Client: What is the target, and where is its site?

Consultant: It is UPF0235 protein A3F66_03150, from a candidate division TM6 bacterium. The site spans helices, strands and loops. Every structure and outcome here is computed, and none is measured.

Client: The target sequence is: MPIILDIKVFPNSGKQEFKIDNDQLKCYLKSSPEKGKANQELIKMLSKQLNLGQFNFSILSGMTTRLKKVRVNTDLSLDEVLKRLNGAL

The starting minibinder, our first incumbent, is: SLTPEERRVAKIISKPDGFDKIMELLKNSKKFREMVRREAGDMSDEEVEDLGNDIAFQMLQELAAEARNAEEFAKLFIKLLKKFNQ

The binder's Phe57 rests against target Asn39, Gln40 and Ile43. Which binds more tightly, F57H or the incumbent?

Consultant: The incumbent, by a wide predicted margin. The candidate has no reliable pose; histidine may be too polar for this patch.

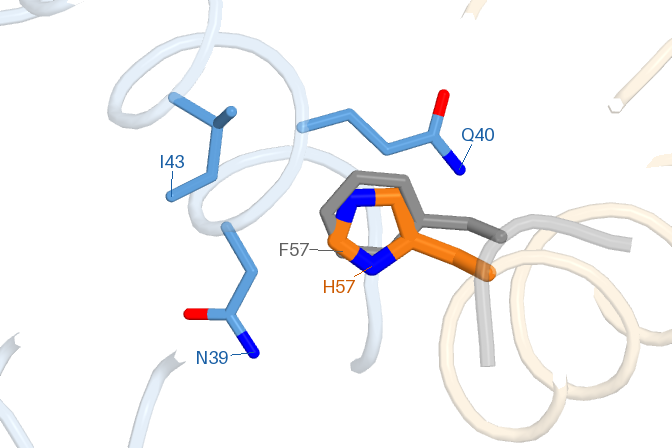
F57H beside target Asn39, Gln40 and Ile43, with the old side chain gray, the new orange and target residues blue. Dashes in these pictures mark polar contacts in a single prediction; only those that persist from model to model count as bonds in the text.

Client: Binder Phe19 lies against target Gln54 and Phe55. How does F19E affect binding?

Consultant: Predicted binding suffers badly, and placement becomes uncertain. A charge probably suits this aromatic neighbourhood poorly.

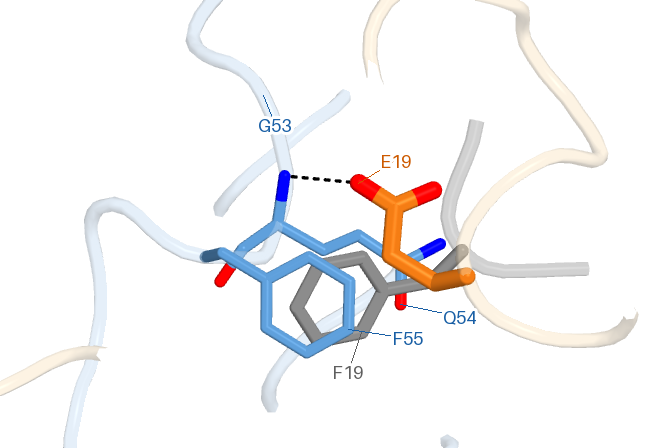
F19E with target Gly53, Gln54 and Phe55.

Client: Binder Phe73 also meets target Phe55. Does F73M outperform the incumbent?

Consultant: No, it is predicted to underperform, with no dependable pose. Flexible methionine may be a poor substitute for a flat ring.

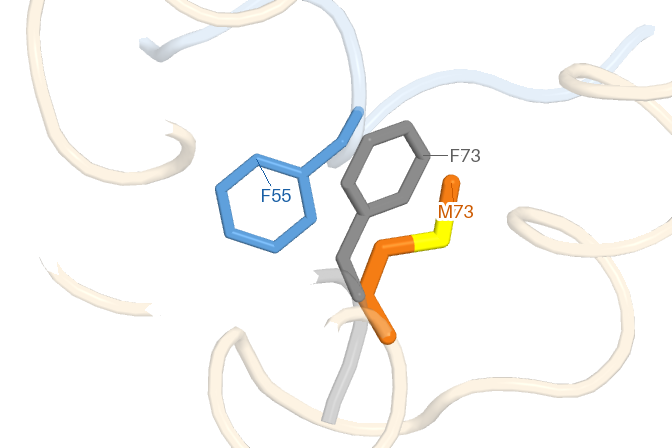
F73M with target Phe55.

Client: Binder Ser14 grazes target Gly53 and Phe55. Does S14E gain or lose affinity?

Consultant: It gains predicted affinity and becomes the incumbent. Glu14 hydrogen-bonds to Gly53, backbone to backbone, so the benefit may come from main-chain positioning.

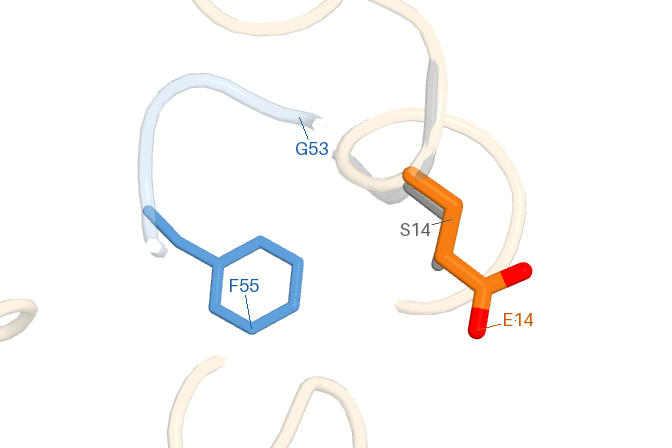
S14E with target Gly53 and Phe55.

Client: Binder Ala70 sits against target Phe55. How does A70G compare with the incumbent?

Consultant: The incumbent is predicted to bind more tightly. Gly70 hardly reaches Phe55, and binder Pro16 loses its packing on target Ser47 and its backbone hydrogen bonds to Ser47 and Gln54. Alanine's methyl probably helps seat the binder.

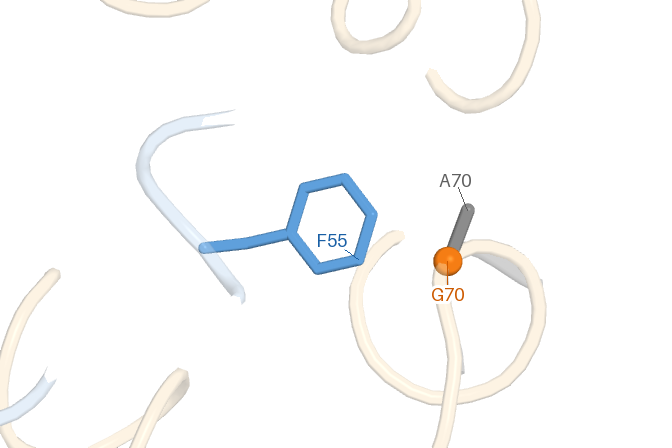
A70G with target Phe55.

Client: Binder Ile13 contacts target Phe55 too. What is the effect of I13M?

Consultant: Unfavourable, in the model. Met13 still meets Phe55, but those same Pro16 contacts vanish. The longer chain may displace the nearby loop.

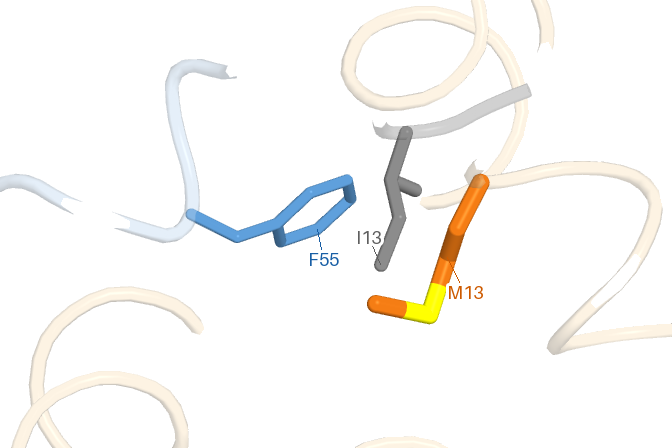
I13M with target Phe55.

Client: Binder Asn53 brushes target Gln40, and Phe73 lies on target Phe55. Does N53V with F73L beat the incumbent?

Consultant: No, it is predicted to fall far short. Both contacts persist, but the binder shifts, its Ile22 meets Phe55, and Pro16 leaves Ser47 and Gln54. Losing the ring may matter, though neither mutation is isolated.

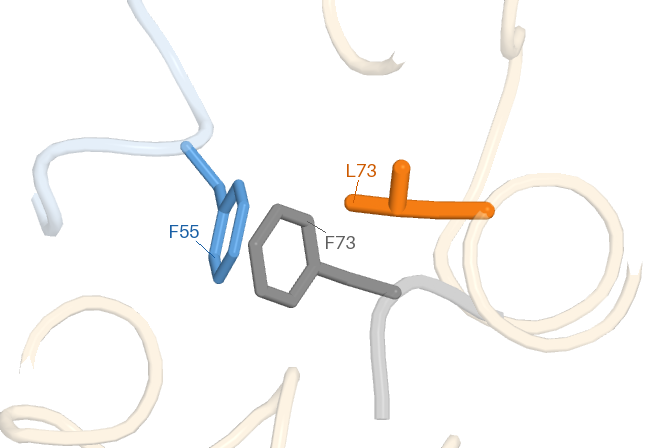
F73L with target Phe55.

Client: Back to binder Phe57, on target Asn39, Gln40 and Ile43: does F57V gain affinity?

Consultant: It loses a great deal of predicted affinity and has no trustworthy pose. Taken with histidine, this suggests the position needs both size and hydrophobicity.

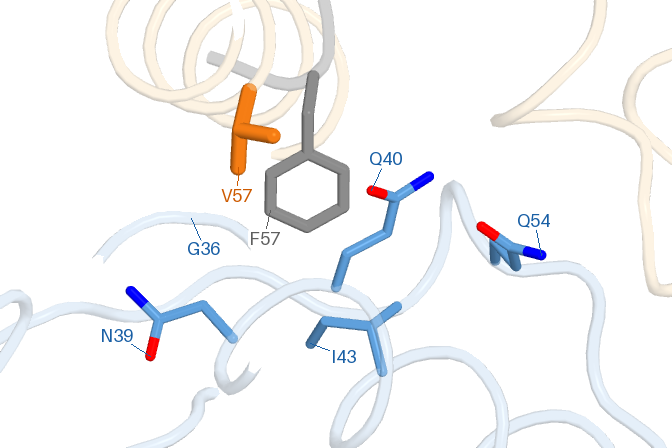
F57V with target Gly36, Asn39, Gln40, Ile43 and Gln54.

Client: Binder Phe19 spans target Gln54 and Phe55. Which binds more tightly, F19L or the incumbent?

Consultant: The prediction favours the incumbent. Leu19 keeps Gln54 but loses Phe55, so reaching both may take a ring.

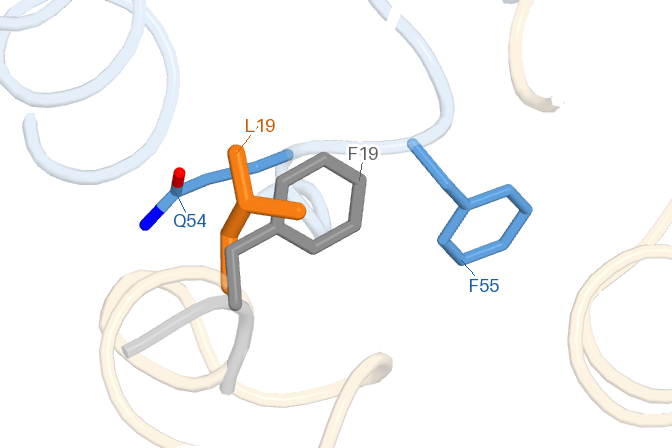
F19L with target Gln54 and Phe55.

Client: Binder Ile13 touches target Phe55, and Phe19 touches both it and Gln54. What do I13V and F19Y do together?

Consultant: Predicted binding improves, making this the incumbent. Both residues keep their partners, and binder Pro16 gains target Asn51. Valine preserves the branching and tyrosine the ring, but the credit cannot be divided.

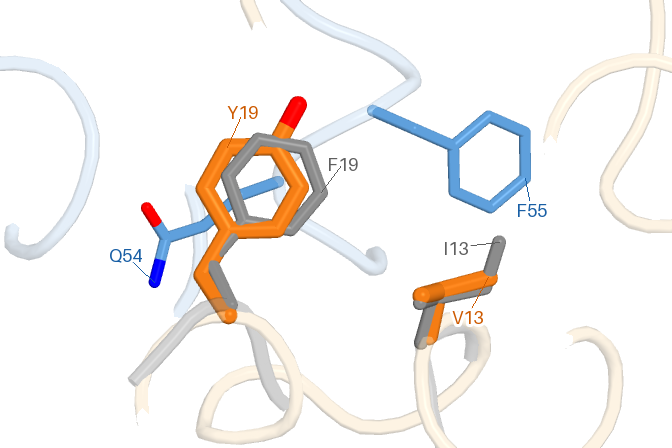
I13V and F19Y with target Gln54 and Phe55.

Client: Binder Gln61 hydrogen-bonds to the backbone of the target's Phe57 and Ile59. Does Q61N outperform the incumbent?

Consultant: Yes, in the prediction, and it takes over. Asn61 keeps the Ile59 bond and nestles against target Ser58 and Ile59, while binder Gln58 reaches target Met63. The shorter amide probably lets the helix sit closer to the strand.

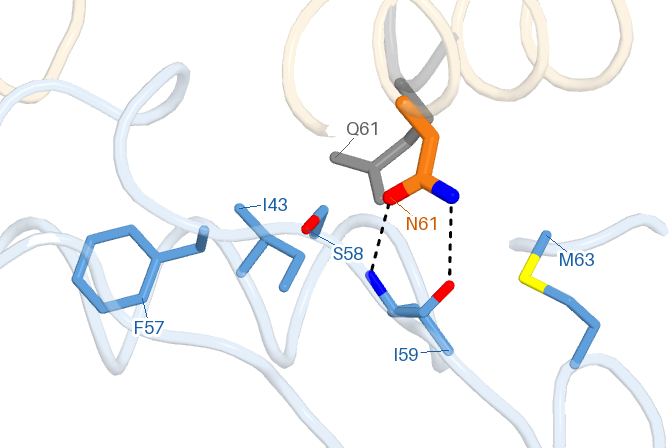
Q61N with target Ile43, Phe57, Ser58, Ile59 and Met63.

Client: Binder Asn61 holds that strand, and Ala65's backbone bonds to target Arg71. Does N61Q with A65R gain or lose affinity?

Consultant: It loses predicted affinity. Gln61 resumes its earlier bonds, Arg65 adds one to Ile59's backbone, and the Met63 contact goes. Undoing Q61N could explain the loss, leaving arginine's own effect unclear.

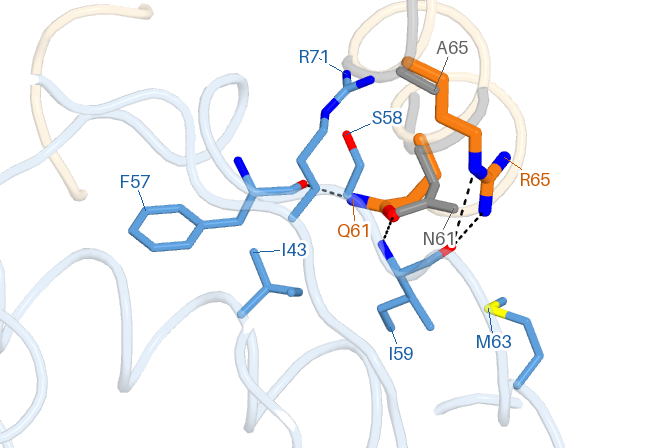
N61Q and A65R with target Ile43, Phe57, Ser58, Ile59, Met63 and Arg71.

Client: Binder Glu14 bonds to target Gly53; Asp50 touches target Lys35 and forms a salt bridge with Lys37. How does E14F with D50A compare?

Consultant: The incumbent's predicted binding is far tighter. Phe14 only skims Phe55, Ala50 retains just Lys35, and Pro16 stops packing against Ser47. Losing either the hydrogen bond or the salt bridge could be responsible.

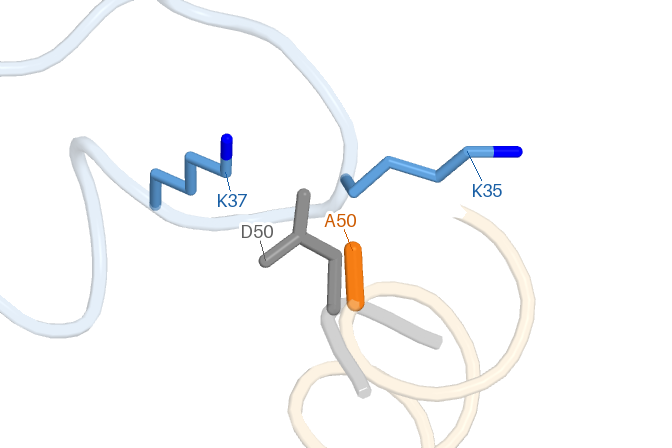
D50A with target Lys35 and Lys37.

Client: Binder Gly18 grazes target Gln54, and Asn69 grazes target Phe55. What is the effect of G18N with N69I?

Consultant: Predicted binding suffers. Asn18 has no lasting contact, and Ile69 skims target Phe55 and Asn73. Binder Asn61 gains a backbone bond to Ser58, but Pro16 trades Ser47 and Gln54 for target Leu52. Either mutation might disturb the fit.

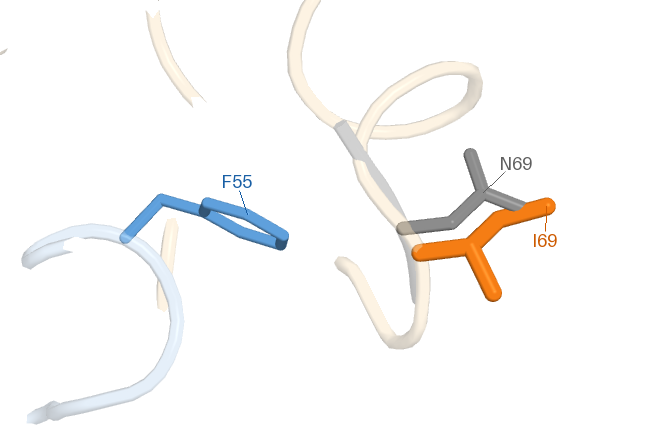
N69I with target Phe55.

Client: With binder Asn69 at the fringe of target Phe55, does N69F alone outperform the incumbent?

Consultant: No, it underperforms in the model. The ring only brushes Phe55 and Asn73, binder Arg68 approaches the like-charged target Arg71, and Pro16 loses its Ser47 packing. The bulk seems to buy nothing.

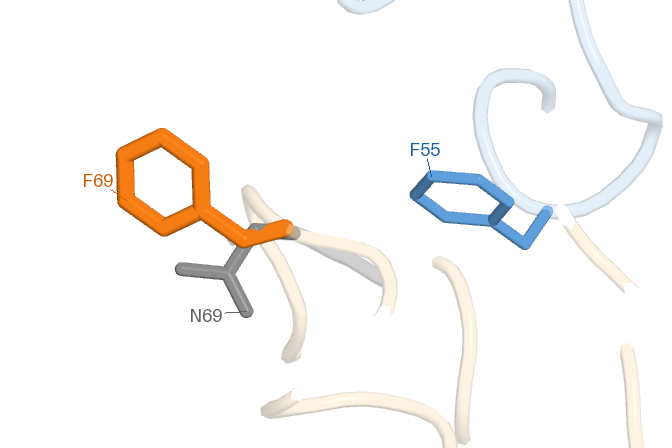
N69F with target Phe55.

Client: Binder Lys15 lightly touches target Gly53 and Gln54, and Ala70 meets Phe55. Does K15N with A70E gain affinity?

Consultant: Predicted affinity falls. Asn15 has no stable contact, Glu70 stays on Phe55, and Pro16 releases Ser47 and Gln54. A charge against the ring may be costly, but K15N could contribute.

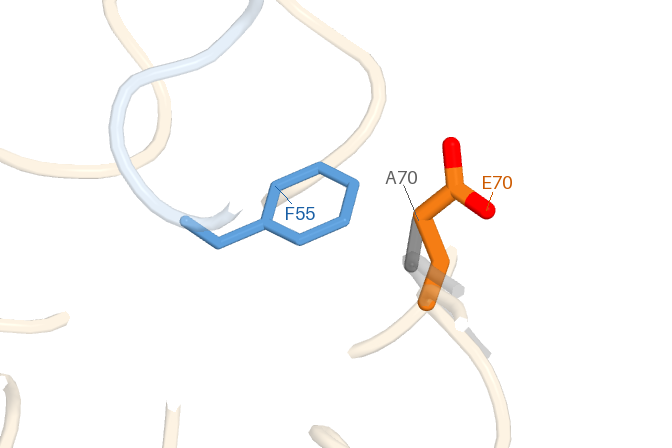
A70E with target Phe55.

Client: At that same contact between binder Ala70 and target Phe55, which binds more tightly, A70W or the incumbent?

Consultant: The incumbent, by a large computed margin. Trp70 and binder Ile22 touch Phe55, and binder Phe57 reaches Met63, yet Pro16 again loses Ser47 and Gln54. Tryptophan probably wedges the binder out of position.

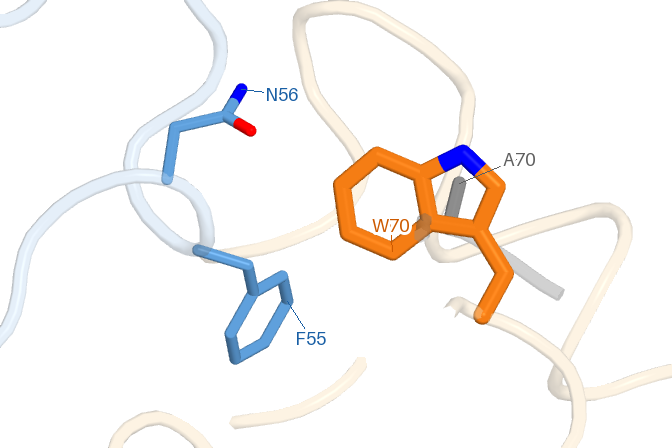
A70W with target Phe55 and Asn56.

Client: Binder Glu47 is in marginal contact with target Lys35. What does E47Q do?

Consultant: Predicted binding is essentially unaltered, so the incumbent stays. Gln47 has no persistent contact, suggesting this peripheral charge contributes little.

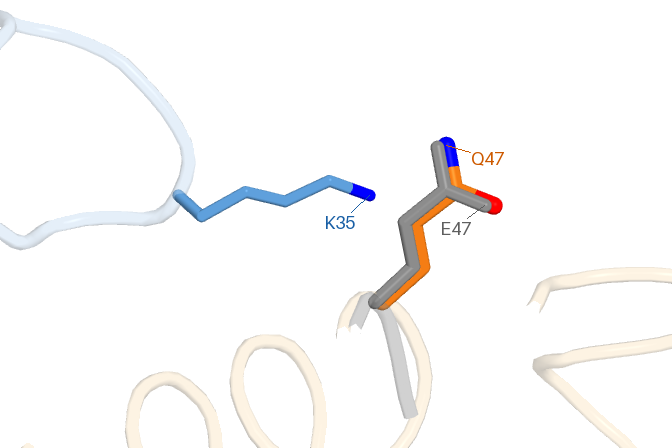
E47Q with target Lys35.

Client: Binder Asn69 just reaches target Phe55. Does N69L outperform the incumbent?

Consultant: No, they are predicted to perform alike, and the incumbent remains. Leu69 skims Phe55 and Asn73, and binder Tyr19 replaces Pro16 in bonding to Gln54. Arg68 nears Arg71 here too, so that repulsion alone cannot explain the N69F result.

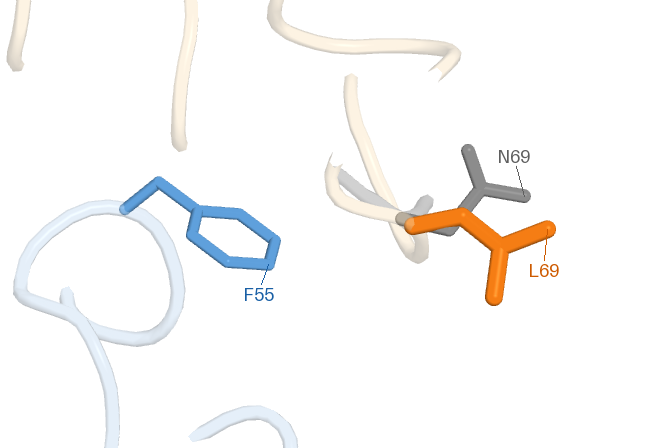
N69L with target Phe55.

Client: Which design is best overall?

Consultant: The one carrying I13V, S14E, F19Y and Q61N. It has a confident modelled interface and far better predicted binding than the start.

Its sequence is: SLTPEERRVAKIVEKPDGYDKIMELLKNSKKFREMVRREAGDMSDEEVEDLGNDIAFQMLNELAAEARNAEEFAKLFIKLLKKFNQ

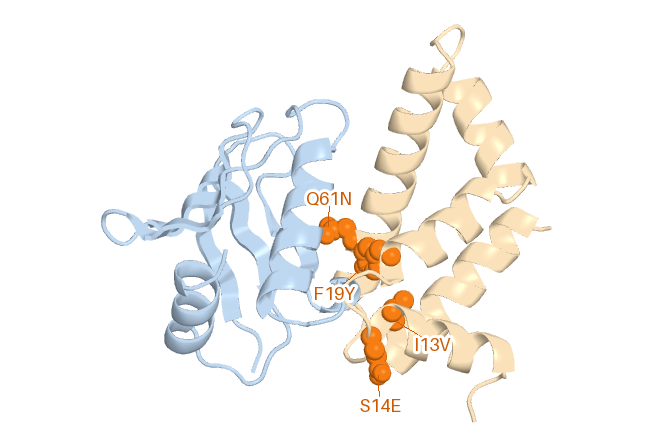
The final complex, with the target pale blue, the binder pale orange and side chains that differ from the start as orange spheres.

Client: What does this target want from a binder?

Consultant: The predictions favour a close-fitting hydrophobic cluster around target Phe55: a branched residue at binder position 13, aromatic rings at 19 and 73, and alanine at 70. They also favour phenylalanine at 57 against target Asn39, Gln40 and Ile43, glutamate at 14 with its backbone bond to Gly53, and a short amide at 61 beside Ser58 and Ile59. Binder Asp50 and Asp20, paired with target Lys37 and Lys44, look worth keeping, though neither is tested alone.

The predictions disfavour charge near Phe55 at position 19, a smaller or more polar residue at 57, and either shrinking or enlarging Ala70. Hydrophobic substitutions at 69 offer no gain. Above all, avoid unseating binder Pro16 from target Ser47, a loss shared by many candidates predicted to bind more weakly, even those that gain contacts elsewhere.